Scientist: The target is a ParB/Sulfiredoxin domain-containing protein from Devosia: MIELPPAIEEYWYAFDWNVEALWALDLPSEAFPIDKLLWHLDVPLWELDGHRYALTPRQVLRSPYRYDKEYRRVRAASLVFPIEITRLKGRWLILDGVHRMTRAHEDGHEEIFVRKVPRKLIR

The starting nanobody, numbered sequentially, is: QVKLEESGGGLVQAGGSLRLSCAASGSITSNYAIGWFRQAPGKEREFVADIAWGSTNTYYADSVKGRFTIYRDNYKNTVYLQMNSLKPEDTAVYYCNARYRGFEESYWGQGTQVTVSS

Predicted starting complex, target first:
Amino acid sequence: MIELPPAIEEYWYAFDWNVEALWALDLPSEAFPIDKLLWHLDVPLWELDGHRYALTPRQVLRSPYRYDKEYRRVRAASLVFPIEITRLKGRWLILDGVHRMTRAHEDGHEEIFVRKVPRKLIR
Amino acid sequence: QVKLEESGGGLVQAGGSLRLSCAASGSITSNYAIGWFRQAPGKEREFVADIAWGSTNTYYADSVKGRFTIYRDNYKNTVYLQMNSLKPEDTAVYYCNARYRGFEESYWGQGTQVTVSS
């Protein structure tokens, strides 16, 4: 089991798996309330100046010129793919697609397409 | 490695139509989205539309919904942007873009100029 850095331990679960294997799973896509995912905006999920887990999506949205690299990734994130989520520690956790969720939020969407990944498929 | 070649830009009167083409080659798989961004003089580059390579899923910027249609010809490995009811505000360099799902890496074409005169 991989322990998370203290900065994100209570919010996040480390995955030891290939994202492409996740995408290959035959799981349905469904519309999902984005409000249940917005807590990710306040988790330092992104790298800053070579330091992992140092930058929150909300910081990027509030200061797009300062965080230009990450903001460009948000603006370019492709919403034609559903994001992957799982139920963990009483919350819905994004396994893949934080930039896509962030874009959908900035664009004013109330729902986003997701694929719900059963916990037993995650190692 | 993905390579993109745009074509179809030009000068057109307001209310007219153009179709842009983006021929894709290289290691394109079903986990790519191919689409278009545009950049007008003095403005930041903005998203226009994209389509999943492996499905019919599309997404459009609000400013082009109902006027632009993105579609794919798998036989030709080409993505098209049909632009109808063009406005002077659509004047920009249009860039084809390919983005692999879940990763930051993307590929850009050279750009093609679209000019809409009033």
């Amino acid at each position: 089991m991989i322990e998370l850095p203290p900065a994100i331990e209570e919010y996040w679960y480390a995955f030891d798996w290939n994202v492409e294997a996740l995408w290959a799973l035959d799981l349905p896509s469904e519309a999902f309330p984005i409000d249940k995912l917005l807590w990710h905006l306040d988790v330092p999920l992104w790298e800053l100046d070579g330091h992992r887990y140092a930058l929150t999506p909300r910081q990027v949205l509030r200061s797009p010129y300062r965080y230009d690299k990450e903001y460009r990734r948000v603006r370019a994130a492709s919403l034609v793919f559903p994001i992957e989520i799982t139920r963990l520690k009483g919350r819905w956790l994004i396994l893949d697609g934080v930039h896509r969720m962030t874009r959908a939020h900035e664009d004013g969407h109330e729902e986003i397409f997701v694929r719900k990944v059963p916990r037993k498929l995650i190692r | 490695q993905v390579k993109l070649e745009e074509s179809g830009g030009g000068l057109v009167q307001a209310g007219g139509s153009l179709r842009l083409s983006c021929a894709a080659s290289g290691s394109i798989t079903s986990n790519y989205a191919i689409g278009w961004f545009r950049q007008a003089p003095g403005k930041e580059r903005e998203f226009v539309a994209d389509i999943a390579w492996g499905s019919t899923n599309t997404y459009y910027a609000d400013s082009v919904k109902g006027r632009f249609t993105i579609y794919r010809d798998n036989y030709k490995n080409t993505v098209y942007l049909q632009m109808n009811s063009l406005k002077p505000e659509d004047t920009a360099v249009y860039y084809c873009n390919a983005r692999y799902r879940g990763f930051e890496e993307s590929y850009w074409g050279q750009g093609t100029q679209v000019t809409v005169s009033s």

All structures and outcomes here are computed, not measured.

In the binder's CDR3, Arg101 lies against target Trp23 and Phe81 and salt-bridges Glu84, while Phe103 grazes Trp23. Would R101Y with F103I make the binder better?

Colleague: Probably not; it looks far worse. Tyr101 keeps both aromatic contacts, reaches target Val19 and hydrogen-bonds Glu84, but Ile103 has no steady partner. Losing the charge pair may be the cost.

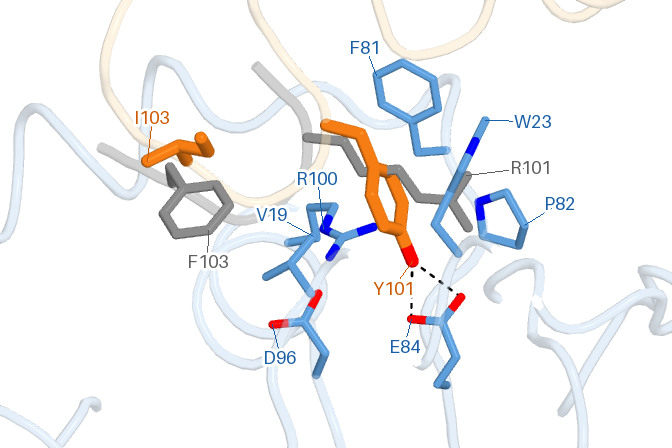
R101Y and F103I near target Trp23, Phe81 and Glu84, with old side chains gray, new ones orange and target residues blue. The close-ups each come from a single predicted structure, whose polar contacts are dashed; the text follows the consensus of the predictions, so the two can differ.

Scientist: Binder Arg99 hydrogen-bonds target Ala76's backbone, Glu104 pairs with target Arg73, and CDR2's Thr56 has no steady contact. With T56D, R99V, F103E and E104D, would binding get stronger?

Colleague: Yes, it is predicted to, making this the best design so far. Glu103 salt-bridges target Arg100 and nestles against Ala77 and His99, while the other three make little contact. An acid plausibly suits this basic patch, though its contribution isn't isolated.

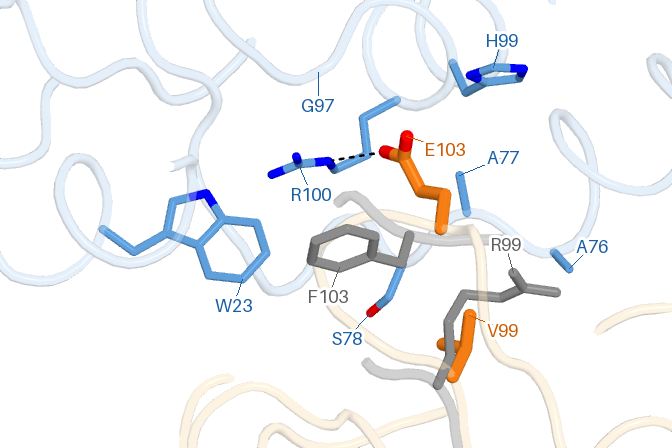
F103E and R99V near target Ala76, Ala77, His99 and Arg100.

Scientist: CDR2's Ala52 rests on target Val80 and Phe81, and binder Gly102 skims target Trp23. Does the nanobody bind better with A52P and G102S?

Colleague: Yes, better in the model, so both carry forward. Pro52 keeps the same partners, and Ser102 settles against Trp23. Both substitutions may help by stiffening their loops.

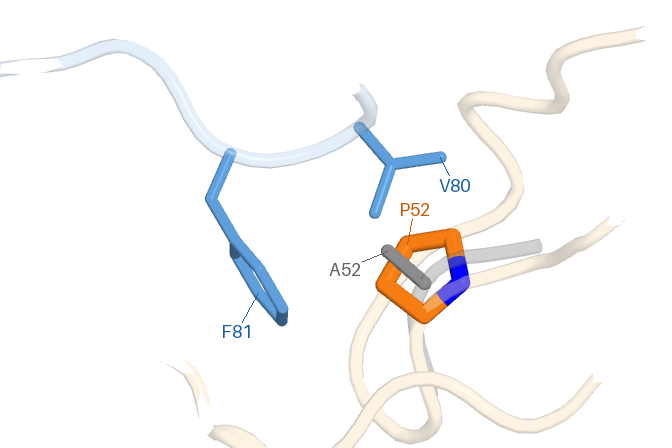
A52P beside target Val80 and Phe81.

Scientist: What do T29N, P52A, R101P and S106N do to binding? Beyond the contacts of Pro52 and Arg101, binder Ser106 brushes target Ala76, and Thr29 has no steady partner.

Colleague: They are predicted to weaken it greatly. Ala52 and Pro101 retain the hydrophobic contacts, but proline cannot pair with target Glu84, a likely contributor.

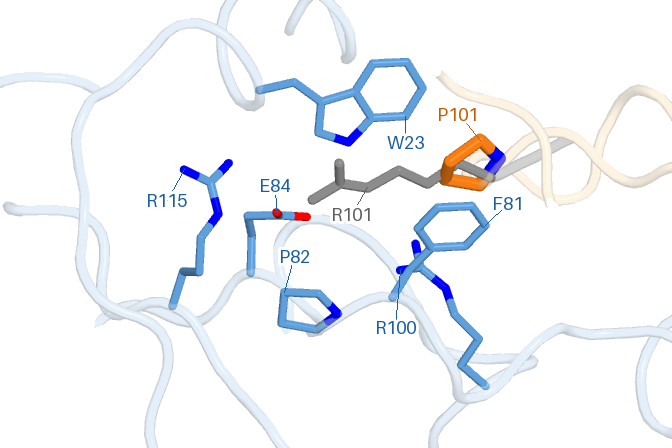
R101P near target Trp23, Phe81 and Glu84.

Scientist: In CDR2, Asn57 hydrogen-bonds target Val80's backbone, and Thr58 grazes that valine. Would N57V with T58S improve the binder?

Colleague: Probably not; it looks unchanged, and neither is kept. Both new residues only brush Val80, suggesting the hydrogen bond contributes little.

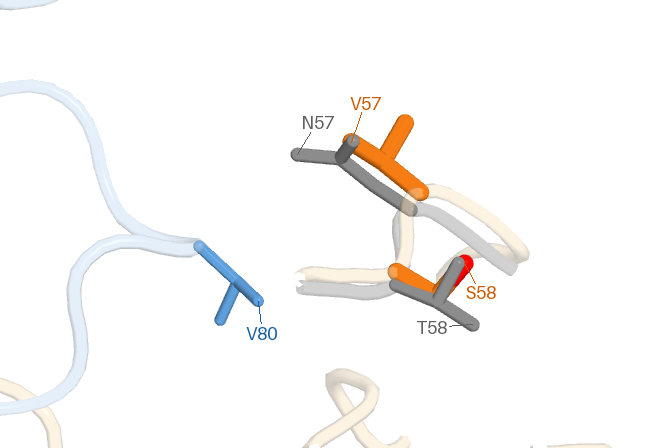
N57V and T58S beside target Val80.

Scientist: CDR2's Tyr59 leans on target Leu79 and hydrogen-bonds His109, while binder Ser102 meets target Trp23. If it carried Y59F and S102N, would binding strengthen?

Colleague: Yes, computed binding strengthens, and this becomes the best design so far. Phe59 lies against Leu79 and His109, so the hydroxyl seems dispensable. Asn102 keeps Trp23 and adds a backbone hydrogen bond with target Arg73, which binder Asp104 now salt-bridges. Either substitution could be responsible.

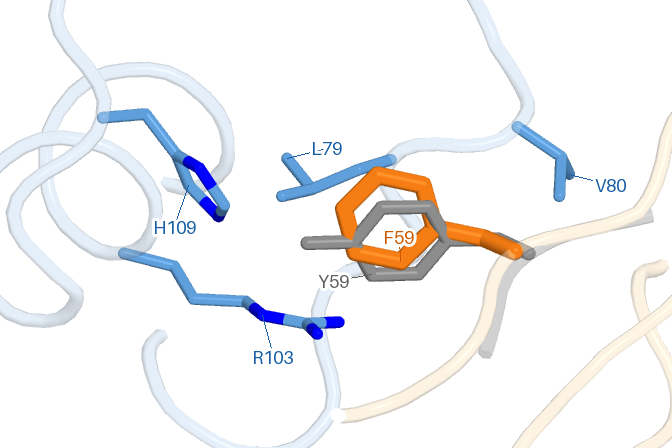
Y59F near target Leu79 and His109.

Scientist: CDR1's Ala33, like Pro52, sits against target Phe81. Is binding better with A33R and P52F?

Colleague: No, it is predicted to be far worse, with no reliable placement on the target. Two bulky side chains may crowd a spot where small ones fit.

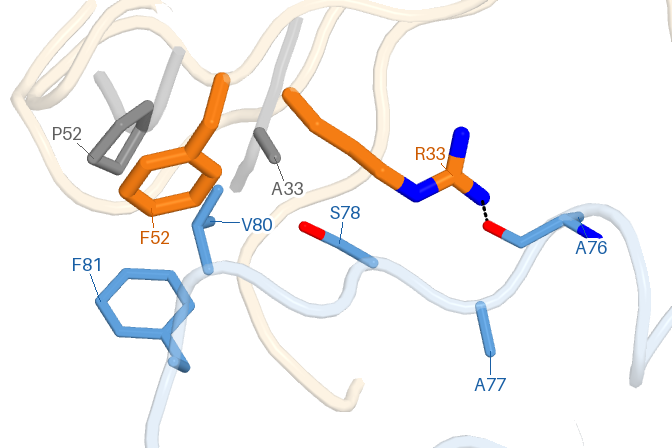
A33R and P52F near target Val80 and Phe81.

Scientist: What do Y32N, F59I, R101K and S106D do? Binder Tyr32 skims target Phe81, Phe59 covers target Leu79 and His109, and Arg101 and Ser106 sit as before.

Colleague: They sharply weaken modelled binding. Ile59 trades His109 for target Val80. Lys101 stays positive yet loses the bridge to target Glu84, hinting that arginine's reach and shape matter too.

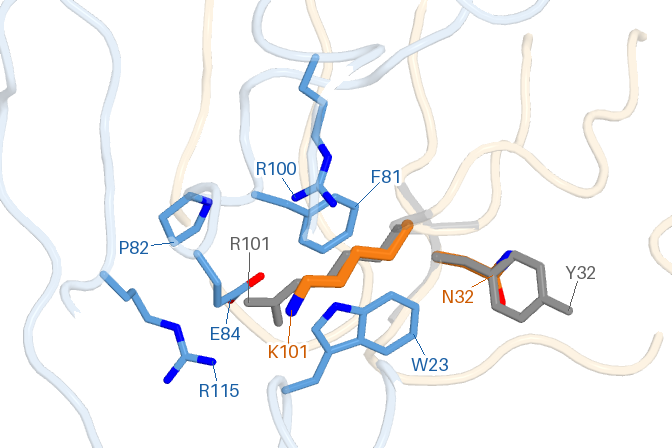
R101K and Y32N near target Trp23, Phe81 and Glu84.

Scientist: Binder Val99 now rests on target Ala76, heading the stretch that contacts target Trp23, Arg73, Glu84 and Arg100. Would V99R, R101P, N102G and E103F improve things?

Colleague: Probably not; the mutant looks far worse, and its binding position is uncertain. It removes the charges that paired with Glu84 and Arg100, and may reshape CDR3.

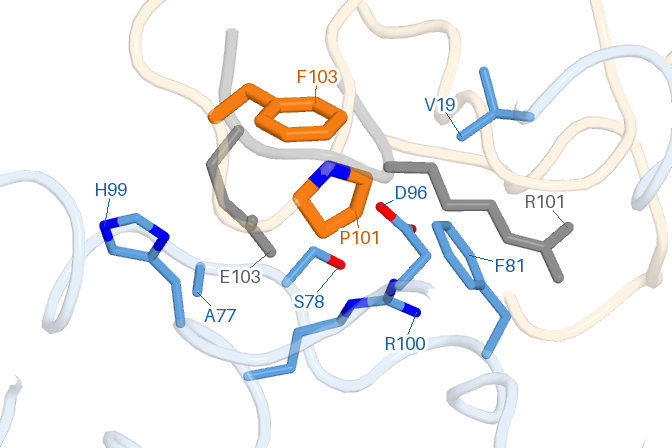
R101P and E103F near target Phe81, His99 and Arg100.

Scientist: CDR1's Ser30 only brushes target Phe81, which Arg101 also contacts. With S30A and R101Y, would binding get stronger?

Colleague: No, it is expected to weaken greatly. Tyr101 hydrogen-bonds target Val19's backbone but misses Glu84, and binder Tyr100 and Asn102 lose target Trp23. Ala30 remains peripheral, so the tyrosine is the likelier cause.

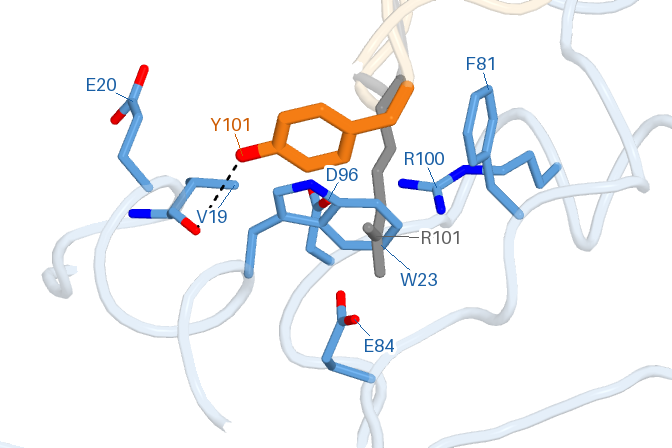
R101Y near target Val19, Trp23, Phe81 and Glu84.

Scientist: Does it bind better with F59L and R101L, replacing the ring on target Leu79 and the partner of target Glu84?

Colleague: No, far worse by prediction, with no dependable pose. Leucine is hydrophobic but presumably replaces neither a flat ring nor a charge.

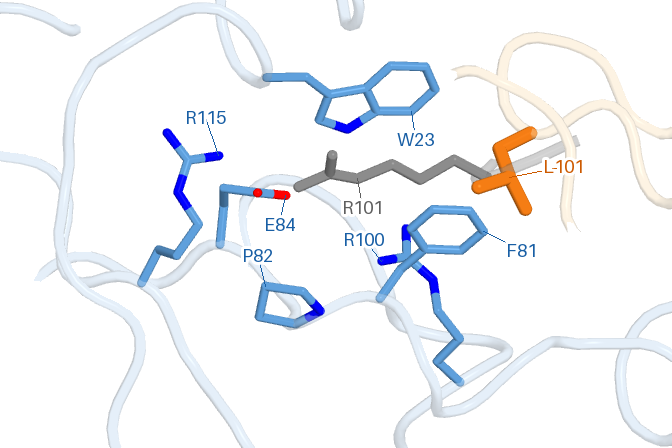
R101L laid onto the earlier design's pose, near target Trp23, Phe81 and Glu84.

Scientist: What do S30G, F59M, V99D and N102T do? The old residues touch target Phe81, Leu79, Ala76 and Trp23, respectively.

Colleague: Predicted binding falls steeply, and no convincing complex emerges. Placing a charge against nonpolar Ala76 could be costly, but the cause is unresolved.

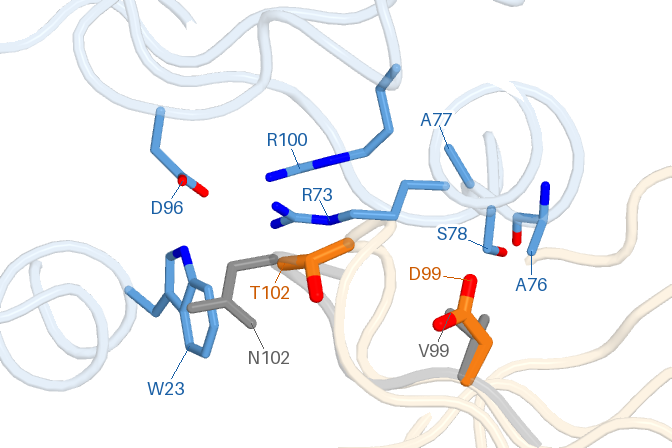
N102T and V99D laid onto the earlier design's pose, near target Trp23, Arg73 and Ala76.

Scientist: Binder Arg101 and Glu103 pair with target Glu84 and Arg100. Would R101I with E103R make it better?

Colleague: Probably not; it looks far worse and cannot be placed reliably. Isoleucine cannot form a salt bridge, and Arg103 on the binder would likely face a like charge.

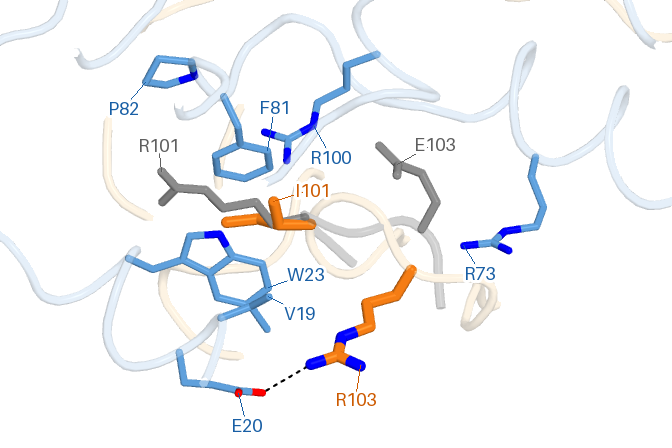
R101I and E103R near target Trp23, Phe81 and Arg100.

Scientist: CDR2's Asp50 hydrogen-bonds target Ser78, and Asp104 pairs with target Arg73. With D50E and D104N, would binding strengthen?

Colleague: No, the model has it weakening. Glu50 keeps Ser78, reaches target Leu79's backbone and Val80, and salt-bridges target Arg103, while Asn104 loses its charge pair. That loss may outweigh the gains, or glutamate may fit poorly.

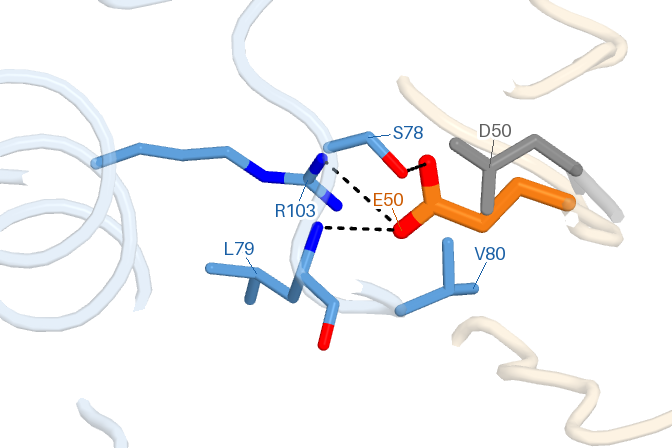
D50E near target Ser78, Leu79, Val80 and Arg103.

Scientist: Is binding better with D50E, N57I, V99P and N102D? The old residues engage target Ser78, Val80, Ala76 and Trp23, respectively.

Colleague: No, far worse as modelled. Glu50 keeps Ser78, Ile57 merely grazes Val80, and Pro99 shifts to Ser78. Binder positions 102 and 103 lose their backbone hydrogen bonds with target Arg73, so CDR3 may sit less well.

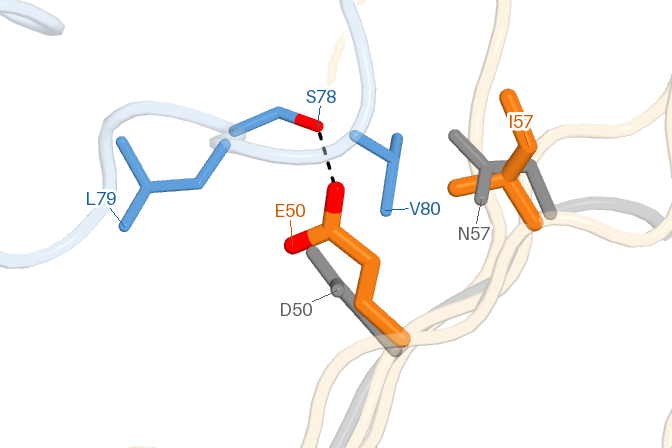
D50E and N57I near target Ser78, Leu79 and Val80.

Scientist: Binder Asn31 and Tyr100 both meet target Trp23, and Tyr100 hydrogen-bonds target Glu20. What do N31H and Y100F do alongside D50E and N102D?

Colleague: They greatly weaken predicted binding. His31, Phe100 and Asp102 all touch Trp23, but the hydrogen bonds to Glu20 and target Arg73 vanish. Glu50's extra contacts apparently don't compensate.

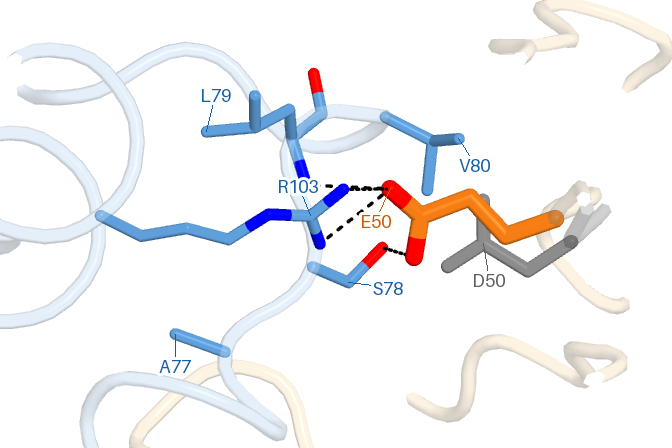
D50E near target Ser78, Leu79 and Arg103.

Scientist: Would P52I, F59Q, V99I and R101I help? The old residues cover target Val80, Leu79, Ala76 and Phe81, respectively.

Colleague: Probably not; the mutant looks far worse, without a trustworthy pose. Losing both the ring at 59 and the charge at 101 could explain it.

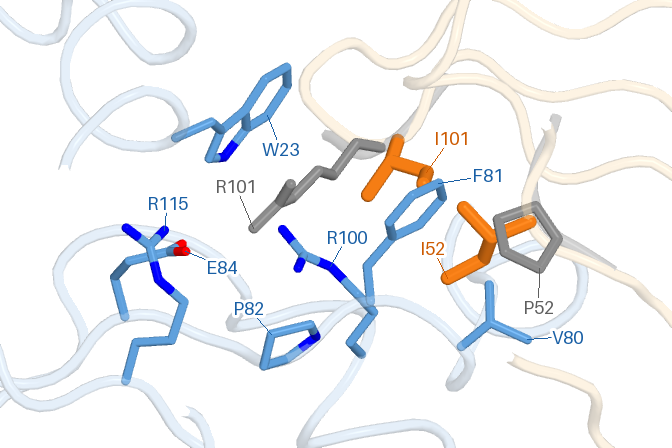
R101I and P52I laid onto the earlier design's pose, near target Val80, Phe81 and Glu84.

Scientist: Binder Tyr32 grazes target Phe81, while Tyr100 engages target Glu20 and Trp23. With Y32P and Y100E, would binding get stronger?

Colleague: No, it is predicted to weaken greatly. Glu100 has no steady contact, perhaps repelled by Glu20, and binder Asn31 loses Trp23. Pro32 may also disturb CDR1.

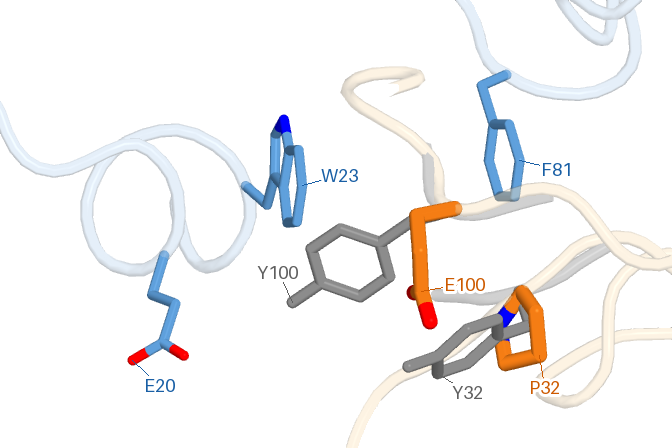
Y100E and Y32P near target Glu20, Trp23 and Phe81.

Scientist: Which design is best overall?

Colleague: The one carrying A52P, T56D, Y59F, R99V, S102N (originally glycine), F103E and E104D. It is predicted to bind far better than the start, with a confidently modelled interface: QVKLEESGGGLVQAGGSLRLSCAASGSITSNYAIGWFRQAPGKEREFVADIPWGSDNTFYADSVKGRFTIYRDNYKNTVYLQMNSLKPEDTAVYYCNAVYRNEDESYWGQGTQVTVSS

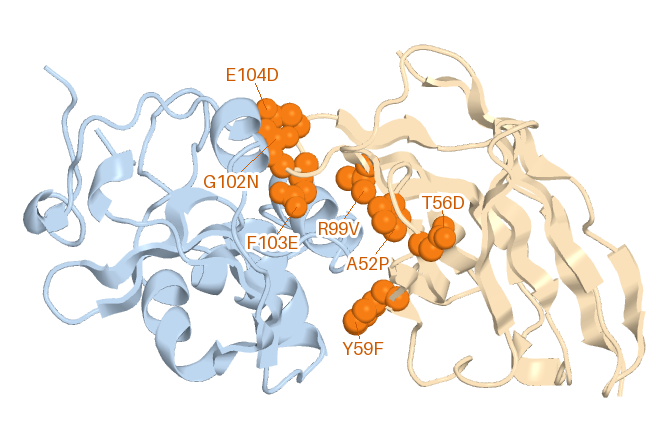
The final complex, with the target pale blue, the binder pale orange and side chains differing from the start as orange spheres.

Scientist: What does this target want from a binder?

Colleague: The predictions favor arginine at binder position 101, lying against target Trp23 and Phe81 and pairing with Glu84. Every mutant replacing it fares far worse, though always with other substitutions. They also favor acids at 103 and 104 for target Arg100 and Arg73, tyrosine at 100 for target Glu20 and Trp23, and asparagine at 102 beside Trp23.

Along the target's Ala76 to Phe81 stretch, they favor compact Ala33, Pro52 and Val99, Asp50 for hydrogen bonding, and an aromatic ring at 59. They argue against bulk at 33 and 52 together, an acid at 100 or a positive charge at 103. Extra contacts alone, as with glutamate at 50, are no assurance of better predicted binding.